Student: The target is a bacterial alpha/beta hydrolase fold protein: MSDLPGIALDEWRAQGQVLDFRGHSIRYWVAGDAAAEPLLLIHGFPSASWDWHRLWAPLAARYRLIACDMLGFGYSAKPRGHAYSLLEQADLQQVLLAHIGEQRPVHVLAHDYGDSVAQELIARHQDGQLQLASCVFLNGGLFPETHHPVRVQKLLLGPLGPLIGRLFSRRKLAQSFARIFGPRTQASEAELDALWQLVAYNNGPAVMHRLIRYMPERRQQRQRWVAAMQATTLPMRVIDGAFDPISGAHMVARYRELIADADTVLLDGIGHYPQLEAPVAVLEHYLQFRDARSSHA

The starting minibinder is: MRKLSKKEKKEDKERAKIAKVIQRLFIKELRALEGASKESRAGDVSTVNTLYHYFLPADSPEGKELYELIQRLK

Structure prediction before any mutation:
Amino acid sequence: MSDLPGIALDEWRAQGQVLDFRGHSIRYWVAGDAAAEPLLLIHGFPSASWDWHRLWAPLAARYRLIACDMLGFGYSAKPRGHAYSLLEQADLQQVLLAHIGEQRPVHVLAHDYGDSVAQELIARHQDGQLQLASCVFLNGGLFPETHHPVRVQKLLLGPLGPLIGRLFSRRKLAQSFARIFGPRTQASEAELDALWQLVAYNNGPAVMHRLIRYMPERRQQRQRWVAAMQATTLPMRVIDGAFDPISGAHMVARYRELIADADTVLLDGIGHYPQLEAPVAVLEHYLQFRDARSSHA
Amino acid sequence: MRKLSKKEKKEDKERAKIAKVIQRLFIKELRALEGASKESRAGDVSTVNTLYHYFLPADSPEGKELYELIQRLK
């Protein structure tokens, strides 16, 4: 009851199905009753949809769950020389929904890189291109705060990019996660092994430098995405690990400044991956959000 | 703690060399911004902070220097 056991990586992989996206193999997962309300789960960088494994069974008892390993991640294709973009990953989500015949308004739960994909989906919802029902964000960089040229981001588009990608190893992943997870909620060695297998699959480190181009893309899209979030009537919540050095309490403070009547939850002592670090708390706050909207006043 | 193979030790040394070059570049870039307003440097500081946490080692002298500089300029 105080912890959710989740799904071993090999069992998770065996449950996955495959679709073709513009000539690329995409691994995806569907669970729960097909008639239940649809919930799209969008993972972050540098991990994969296995991030949701501790939430999977309890959420599937309530909802039709839909998730994929996005292009360049996990068990999906990782094409070299590809111009990865958040807009393309949003296209992928719509292709996945169409592939499984899902036409109902969709609820979104997103994390990190996936938060930016969700922002694009909200913008598309506002433009009438798809129908969303709600959106919950976990830790992510929703509000890039620069109006000035960003020299390091420009260097990432050139020769600095491939150099940074060469740094990635199982040992560097462990060091990075030790810094971004909460002090009392650190990933286990088995968990790090599983995450590394997902990163390393099909030589994933070789495309990391192209995936990190999402940072200048966020800056380019900021006005459109923030305006869509401010204009929408979609129910939204942020559930955020406050300890996170990338997008912790400061991101929530900014969300409260920019979003009217902001609905936010801060998880003390939790880092960048609340769905892994505090799955019970994330589940409880997510279900409370959904149950409050299913009540008839 | 598992002992590293000869191949793994060579790869780690190569990664450390690359990391040192990148860390020194980032330190230089951020130091050039010490006189700038928080607003004008925010994009570079935020980008380096993210790359630091995902890719760069913390346990070297360069890693410690970079971390301290990021915190000072935030």
């Amino acid at each position: 009851m105080s912890d959710l056991p989740g799904i071993a990586l090999d069992e998770w992989r065996a449950q996955g199905q495959v679709l073709d996206f513009r000539g690329h193999s995409i691994r995806y997962w569907v669970a729960g009753d097909a008639a239940a309300e649809p919930l799209l789960l969008i993972h972050g960088f540098p991990s994969a949809s296995w991030d949701w494994h501790r939430l999977w069974a309890p959420l599937a008892a309530r909802y039709r769950l839909i998730a994929c390993d996005m292009l360049g991640f996990g068990y999906s294709a990782k094409p070299r020389g590809h111009a990865y973009s958040l807009l393309e990953q949003a296209d992928l989500q719509q292709v996945l929904l169409a592939h499984i015949g899902e036409q109902r308004p969709v609820h979104v739960l997103a994390h990190d890189y996936g938060d930016s994909v969700a922002q694009e989906l909200i913008a598309r919802h506002q433009d009438g291109q798809l129908q969303l029902a709600s959106c919950v964000f976990l830790n992510g960089g929703l509000f890039p705060e620069t109006h000035h040229p960003v020299r390091v981001q420009k260097l990432l588009l050139g020769p600095l990019g491939p150099l940074i990608g060469r740094l990635f190893s199982r040992r560097k992943l462990a060091q990075s996660f030790a810094r971004i997870f909460g002090p009392r909620t650190q990933a286990s060695e088995a968990e790090l092994d599983a995450l590394w297998q997902l990163v390393a699959y099909n030589n994933g480190p070789a495309v990391m430098h192209r995936l990190i181009r999402y940072m200048p893309e966020r800056r380019q899209q900021r006005q459109r995405w923030v305006a869509a979030m401010q204009a929408t009537t979609l129910p939204m919540r942020v559930i955020d690990g406050a300890f996170d050095p990338i997008s912790g309490a400061h991101m929530v403070a900014r969300y409260r400044e920019l979003i009217a009547d902001a609905d936010t939850v801060l998880l003390d002592g939790i880092g960048h991956y609340p769905q892994l670090e505090a799955p019970v708390a994330v589940l409880e706050h997510y279900l409370q959000f959904r149950d409050a909207r299913s009540s008839h006043a | 703690m598992r002992k590293l193979s000869k191949k793994e030790k060579k790869e780690d040394k190569e990664r450390a060399k690359i990391a040192k070059v990148i860390q020194r570049l980032f330190i230089k870039e951020l130091r050039a911004l010490e006189g700038a307003s928080k607003e004008s440097r925010a994009g570079d500081v935020s980008t380096v902070n993210t790359l630091y946490h995902y890719f760069l080692p913390a346990d070297s002298p360069e890693g410690k220097e970079l971390y301290e500089l990021i915190q000072r300029l935030k």

Every structure and outcome here is computed, with no binding measurements behind it.

What does E29->L + F55->V + P57->Q do? Binder E29 forms a salt bridge with target R151, F55 rests against target F45, I164, F168 and I212, and P57 hardly reaches the target.

Tutor: This variant is predicted to bind worse than the start. Q57 hydrogen-bonds to target Q175 and R179, but L29 loses the salt bridge and V55 keeps only I164 and F168. Those losses probably outweigh the gain.

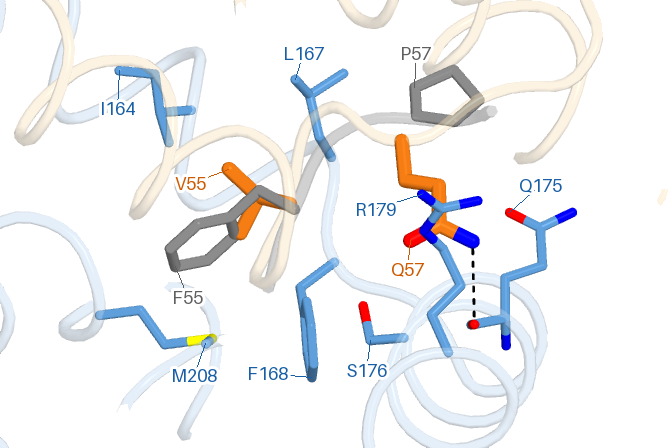
F55->V and P57->Q near target I164, F168, Q175 and R179, with old side chains gray, new ones orange and target residues blue. These views use one predicted model apiece and draw its polar contacts as dashes; a bond that most other predictions lack is treated as absent in the text.

Student: And I22->V + F55->R? I22, in the binder's first helix, meets target L160, L163 and I164.

Tutor: It is inferior by the score. V22 only grazes the target, and R55 loses F45 and I212. Shortening one side chain and charging another likely suits these hydrophobic surfaces poorly.

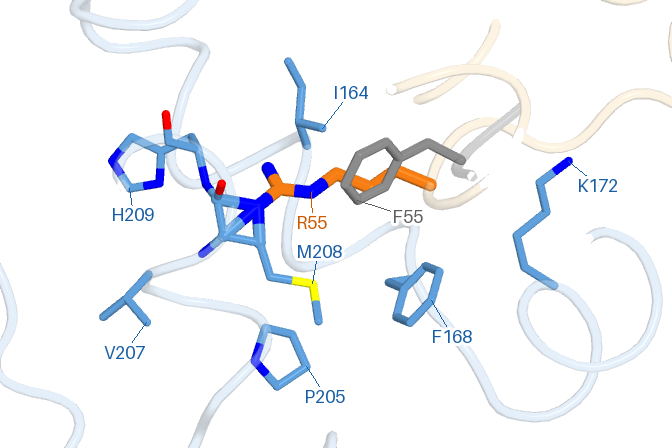
F55->R near target I164, F168 and M208.

Student: What about A19->Y + F55->W? Binder A19 touches target L167.

Tutor: The pair is predicted to be harmful. Y19 adds a hydrogen bond to L167's backbone, and W55 trades target F168 for M208. Binder I22 and L51 lose contacts, so the added bulk may disturb neighboring packing.

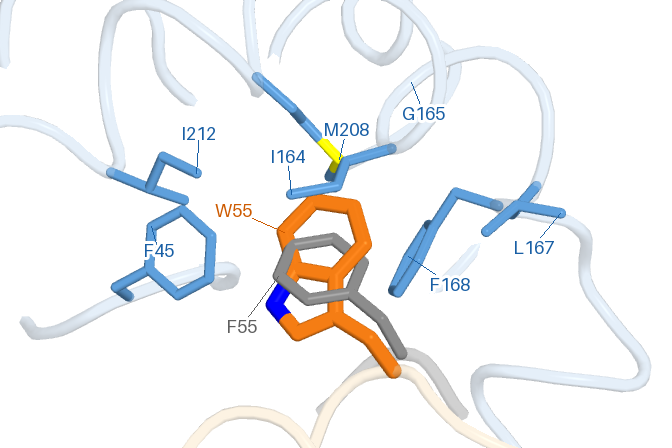
F55->W among target F45, I164, F168, M208 and I212.

Student: Next is V21->I + P57->A. V21 has no lasting target contact, and P57 skims target K172, Q175 and R179.

Tutor: This is superior by the score and becomes the parent. I21 stays out of contact, while A57 lies against R179 and hydrogen-bonds to K172 through its backbone. Removing proline frees a backbone NH and may let the loop settle, though I21 could also contribute.

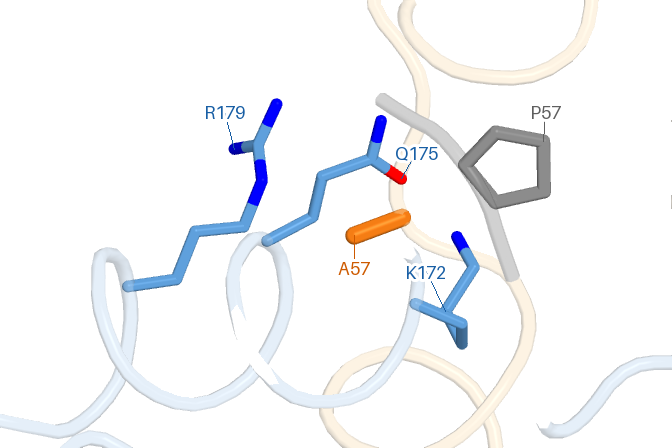
P57->A beside target K172, Q175 and R179.

Student: On that parent, how does E29->T + A57->H fare? E29 pairs with target R151 and touches V152 and L155; A57 meets K172 and R179.

Tutor: It is predicted to bind worse. H57 adds hydrogen bonds to target S176, but T29 merely touches R151. The lost salt bridge is again a plausible cause.

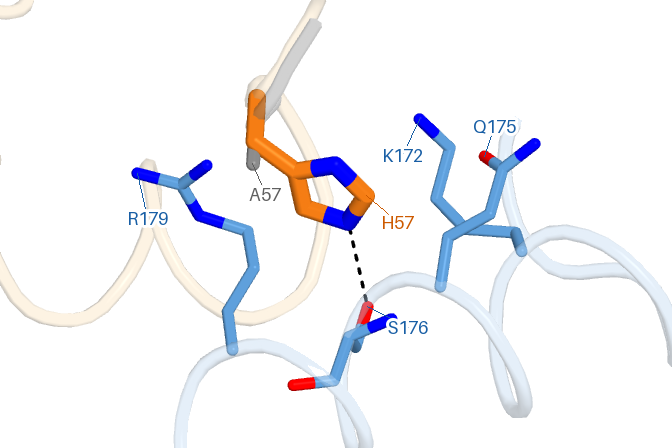
A57->H with target K172, Q175, S176 and R179.

Student: What of A19->V + L25->W? The old residues contact target L167 and L160, respectively.

Tutor: The variant is inferior by the score. Both larger side chains keep the same partners, and the contacts offer no clear explanation.

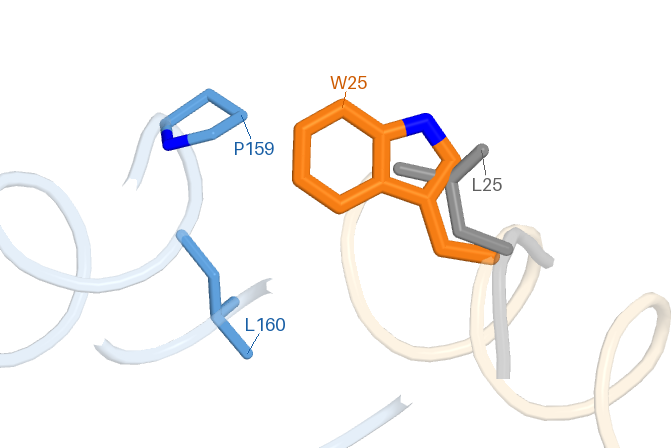
L25->W beside target P159 and L160.

Student: Take Y52->F + Y54->F, in the second helix. Y52 brushes target R179. Y54 nestles against target F45, P46 and I246, with hydrogen bonds to F45's backbone, S176 and H272.

Tutor: These edits are predicted to be harmless but no improvement, so the parent stays. F52 still brushes R179, and F54 keeps the packing without the hydrogen bonds. Both hydroxyls seem dispensable.

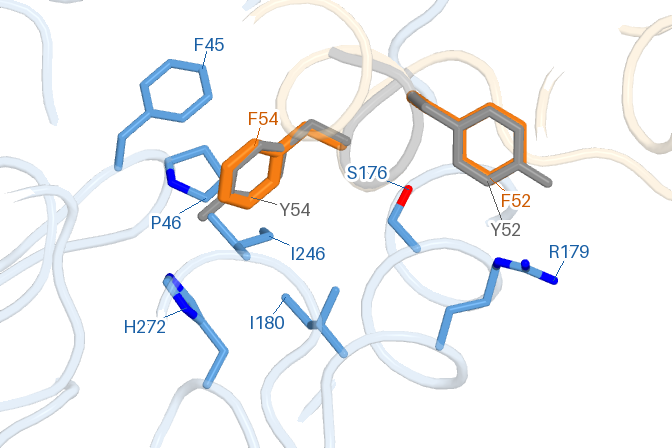
Y52->F and Y54->F near target F45, P46, R179 and H272.

Student: And T50->F + H53->Y + Y54->M? T50 touches target M215. H53 contacts target I180, P245 and I246, and its backbone bonds to S176.

Tutor: This variant is predicted to bind better and is the new parent. F50 spans target F45, M215 and I246, Y53 adds R179, and M54 keeps F45 and the backbone bond to S176. Broader hydrophobic coverage may be responsible, but no edit can be credited alone.

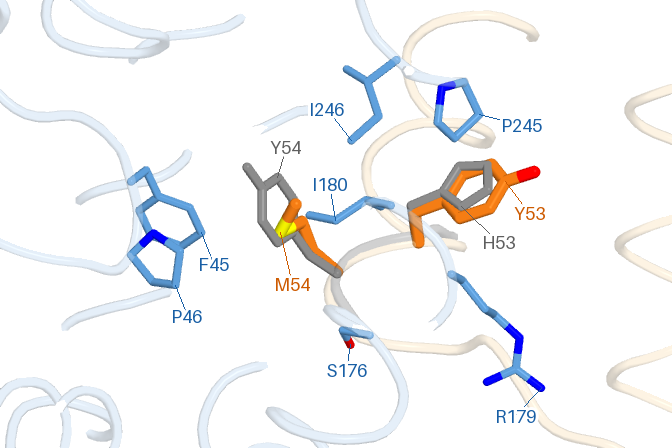
H53->Y and Y54->M among target F45, R179, I180, P245 and I246.

Student: What happens with A57->I + A58->D? A57 still meets target K172 and R179, while A58 grazes R179.

Tutor: The pair is predicted to be helpful and is carried forward. I57 keeps the backbone bond and adds target Q175; D58 lies just within reach of K172. Extra packing and an acid near this basic patch may both help, although binder D59 loses its salt bridge to R179.

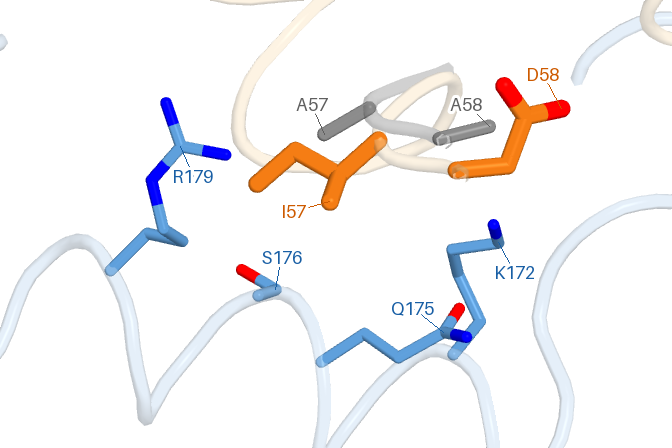
A57->I and A58->D beside target K172, Q175 and R179.

Student: Then L4->Q + E39->K? L4 and E39 scarcely reach target R171 and E145, respectively.

Tutor: The result is about level by the score, and the parent stands. Q4 remains marginal and K39 makes no stable contact, so both are probably too peripheral to matter.

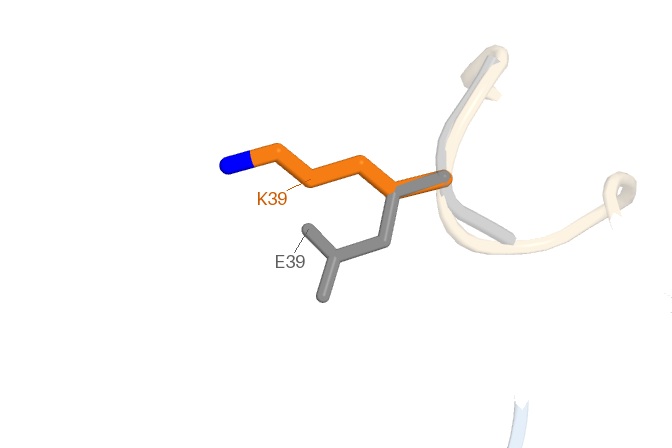
E39->K, with no target residue near enough to draw.

Student: How about E29->D + F50->S + M54->K? E29 pairs with target R151, F50 covers target F45, M215 and I246, and M54 touches F45 and I180.

Tutor: It is predicted to bind far worse. No reliable pose emerges, so new contacts are unknown. Shortening the acid, removing a ring and putting a charge among hydrophobic residues could each do damage.

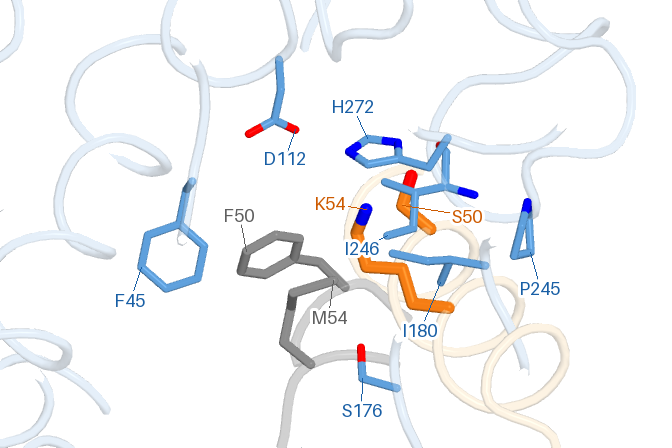
F50->S and M54->K laid onto the parent's pose, near target F45, D112, I180 and I246.

Student: And A19->N + M54->L + Y67->R? A19 touches target L167, M54 meets F45 and I180, and Y67, in the third helix, skims R179.

Tutor: Predicted binding is essentially unchanged, so the parent is kept. N19 retains L167, L54 contacts target F45 and P46, and R67 puts a like charge near R179. Position 54 appears to accept various hydrophobic shapes, though opposing effects could cancel.

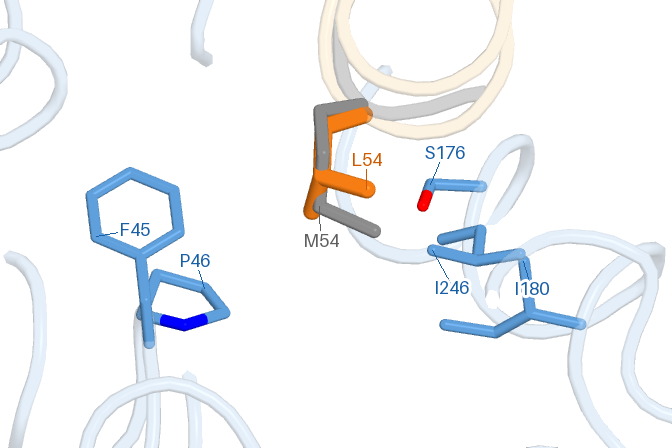
M54->L near target F45, P46 and I180.

Student: What does L25->F + F55->Y give? L25 touches target L160, and F55 sits among target F45, I164, F168, M208 and I212.

Tutor: The pair is predicted to be harmful. F25 shifts to target L155, while Y55 gains L167 but loses F45, M208 and I212. This pocket may fit phenylalanine closely, though every replacement comes with other edits.

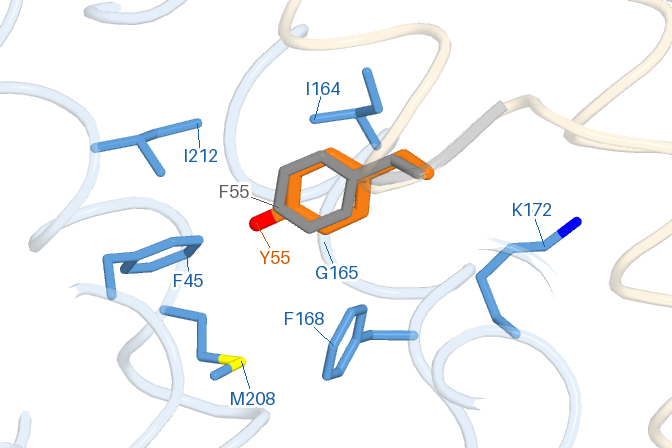
F55->Y among target F45, I164, F168, M208 and I212.

Student: And R15->D + Y67->D? R15 hydrogen-bonds to target R166's backbone and rests on L167 and S169; Y67 barely reaches R179.

Tutor: It is inferior by the score. D67 gains a salt bridge with R179, but D15 keeps only L167. The short acid probably cannot replace arginine's reach and hydrogen-bond donors.

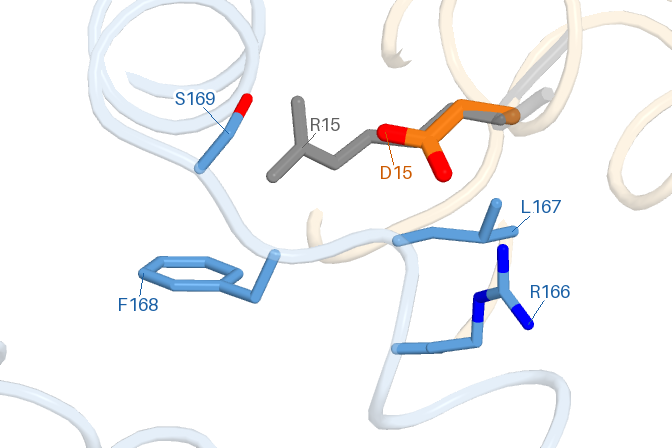
R15->D near target R166, L167 and S169.

Student: Which design is best overall?

Tutor: The one carrying V21->I + T50->F + H53->Y + Y54->M + A57->I + A58->D. It is predicted to bind far better than the start, with a confidently modelled interface: MRKLSKKEKKEDKERAKIAKIIQRLFIKELRALEGASKESRAGDVSTVNFLYYMFLIDDSPEGKELYELIQRLK

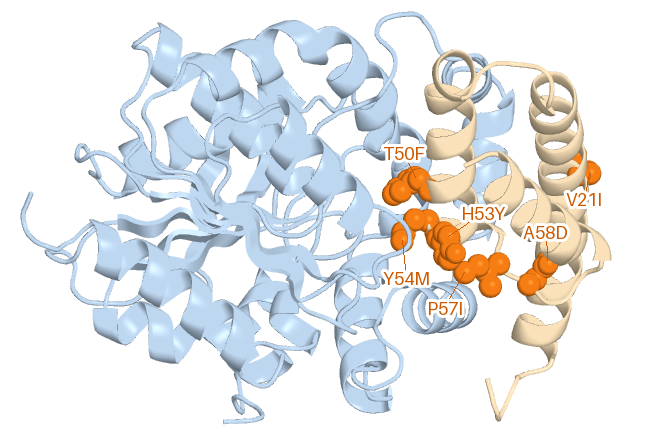
The final complex, with the target pale blue, the binder pale orange and changed side chains as orange spheres.

Student: So what does this target want?

Tutor: The predictions favor a hydrophobic center on the binder's second helix: aromatics at 50 and 53 over target I246, a nonpolar residue at 54 against F45, and phenylalanine at 55 toward F168 and I212. In the first helix, they favor keeping I22 and L25 on target L160, R15 at R166's backbone and E29 paired with R151. In the loop, they favor isoleucine at 57, its backbone bonded to target K172, alongside aspartate at 58.

Binder D12, D44 and L51 also contact the target but are never varied. Since edits always come in groups, individual preferences remain inferences. The predictions argue against positive charge at 54 or 55, shrinking 22 or 50, enlarging 25, and giving up existing contacts for new polar ones at the rim.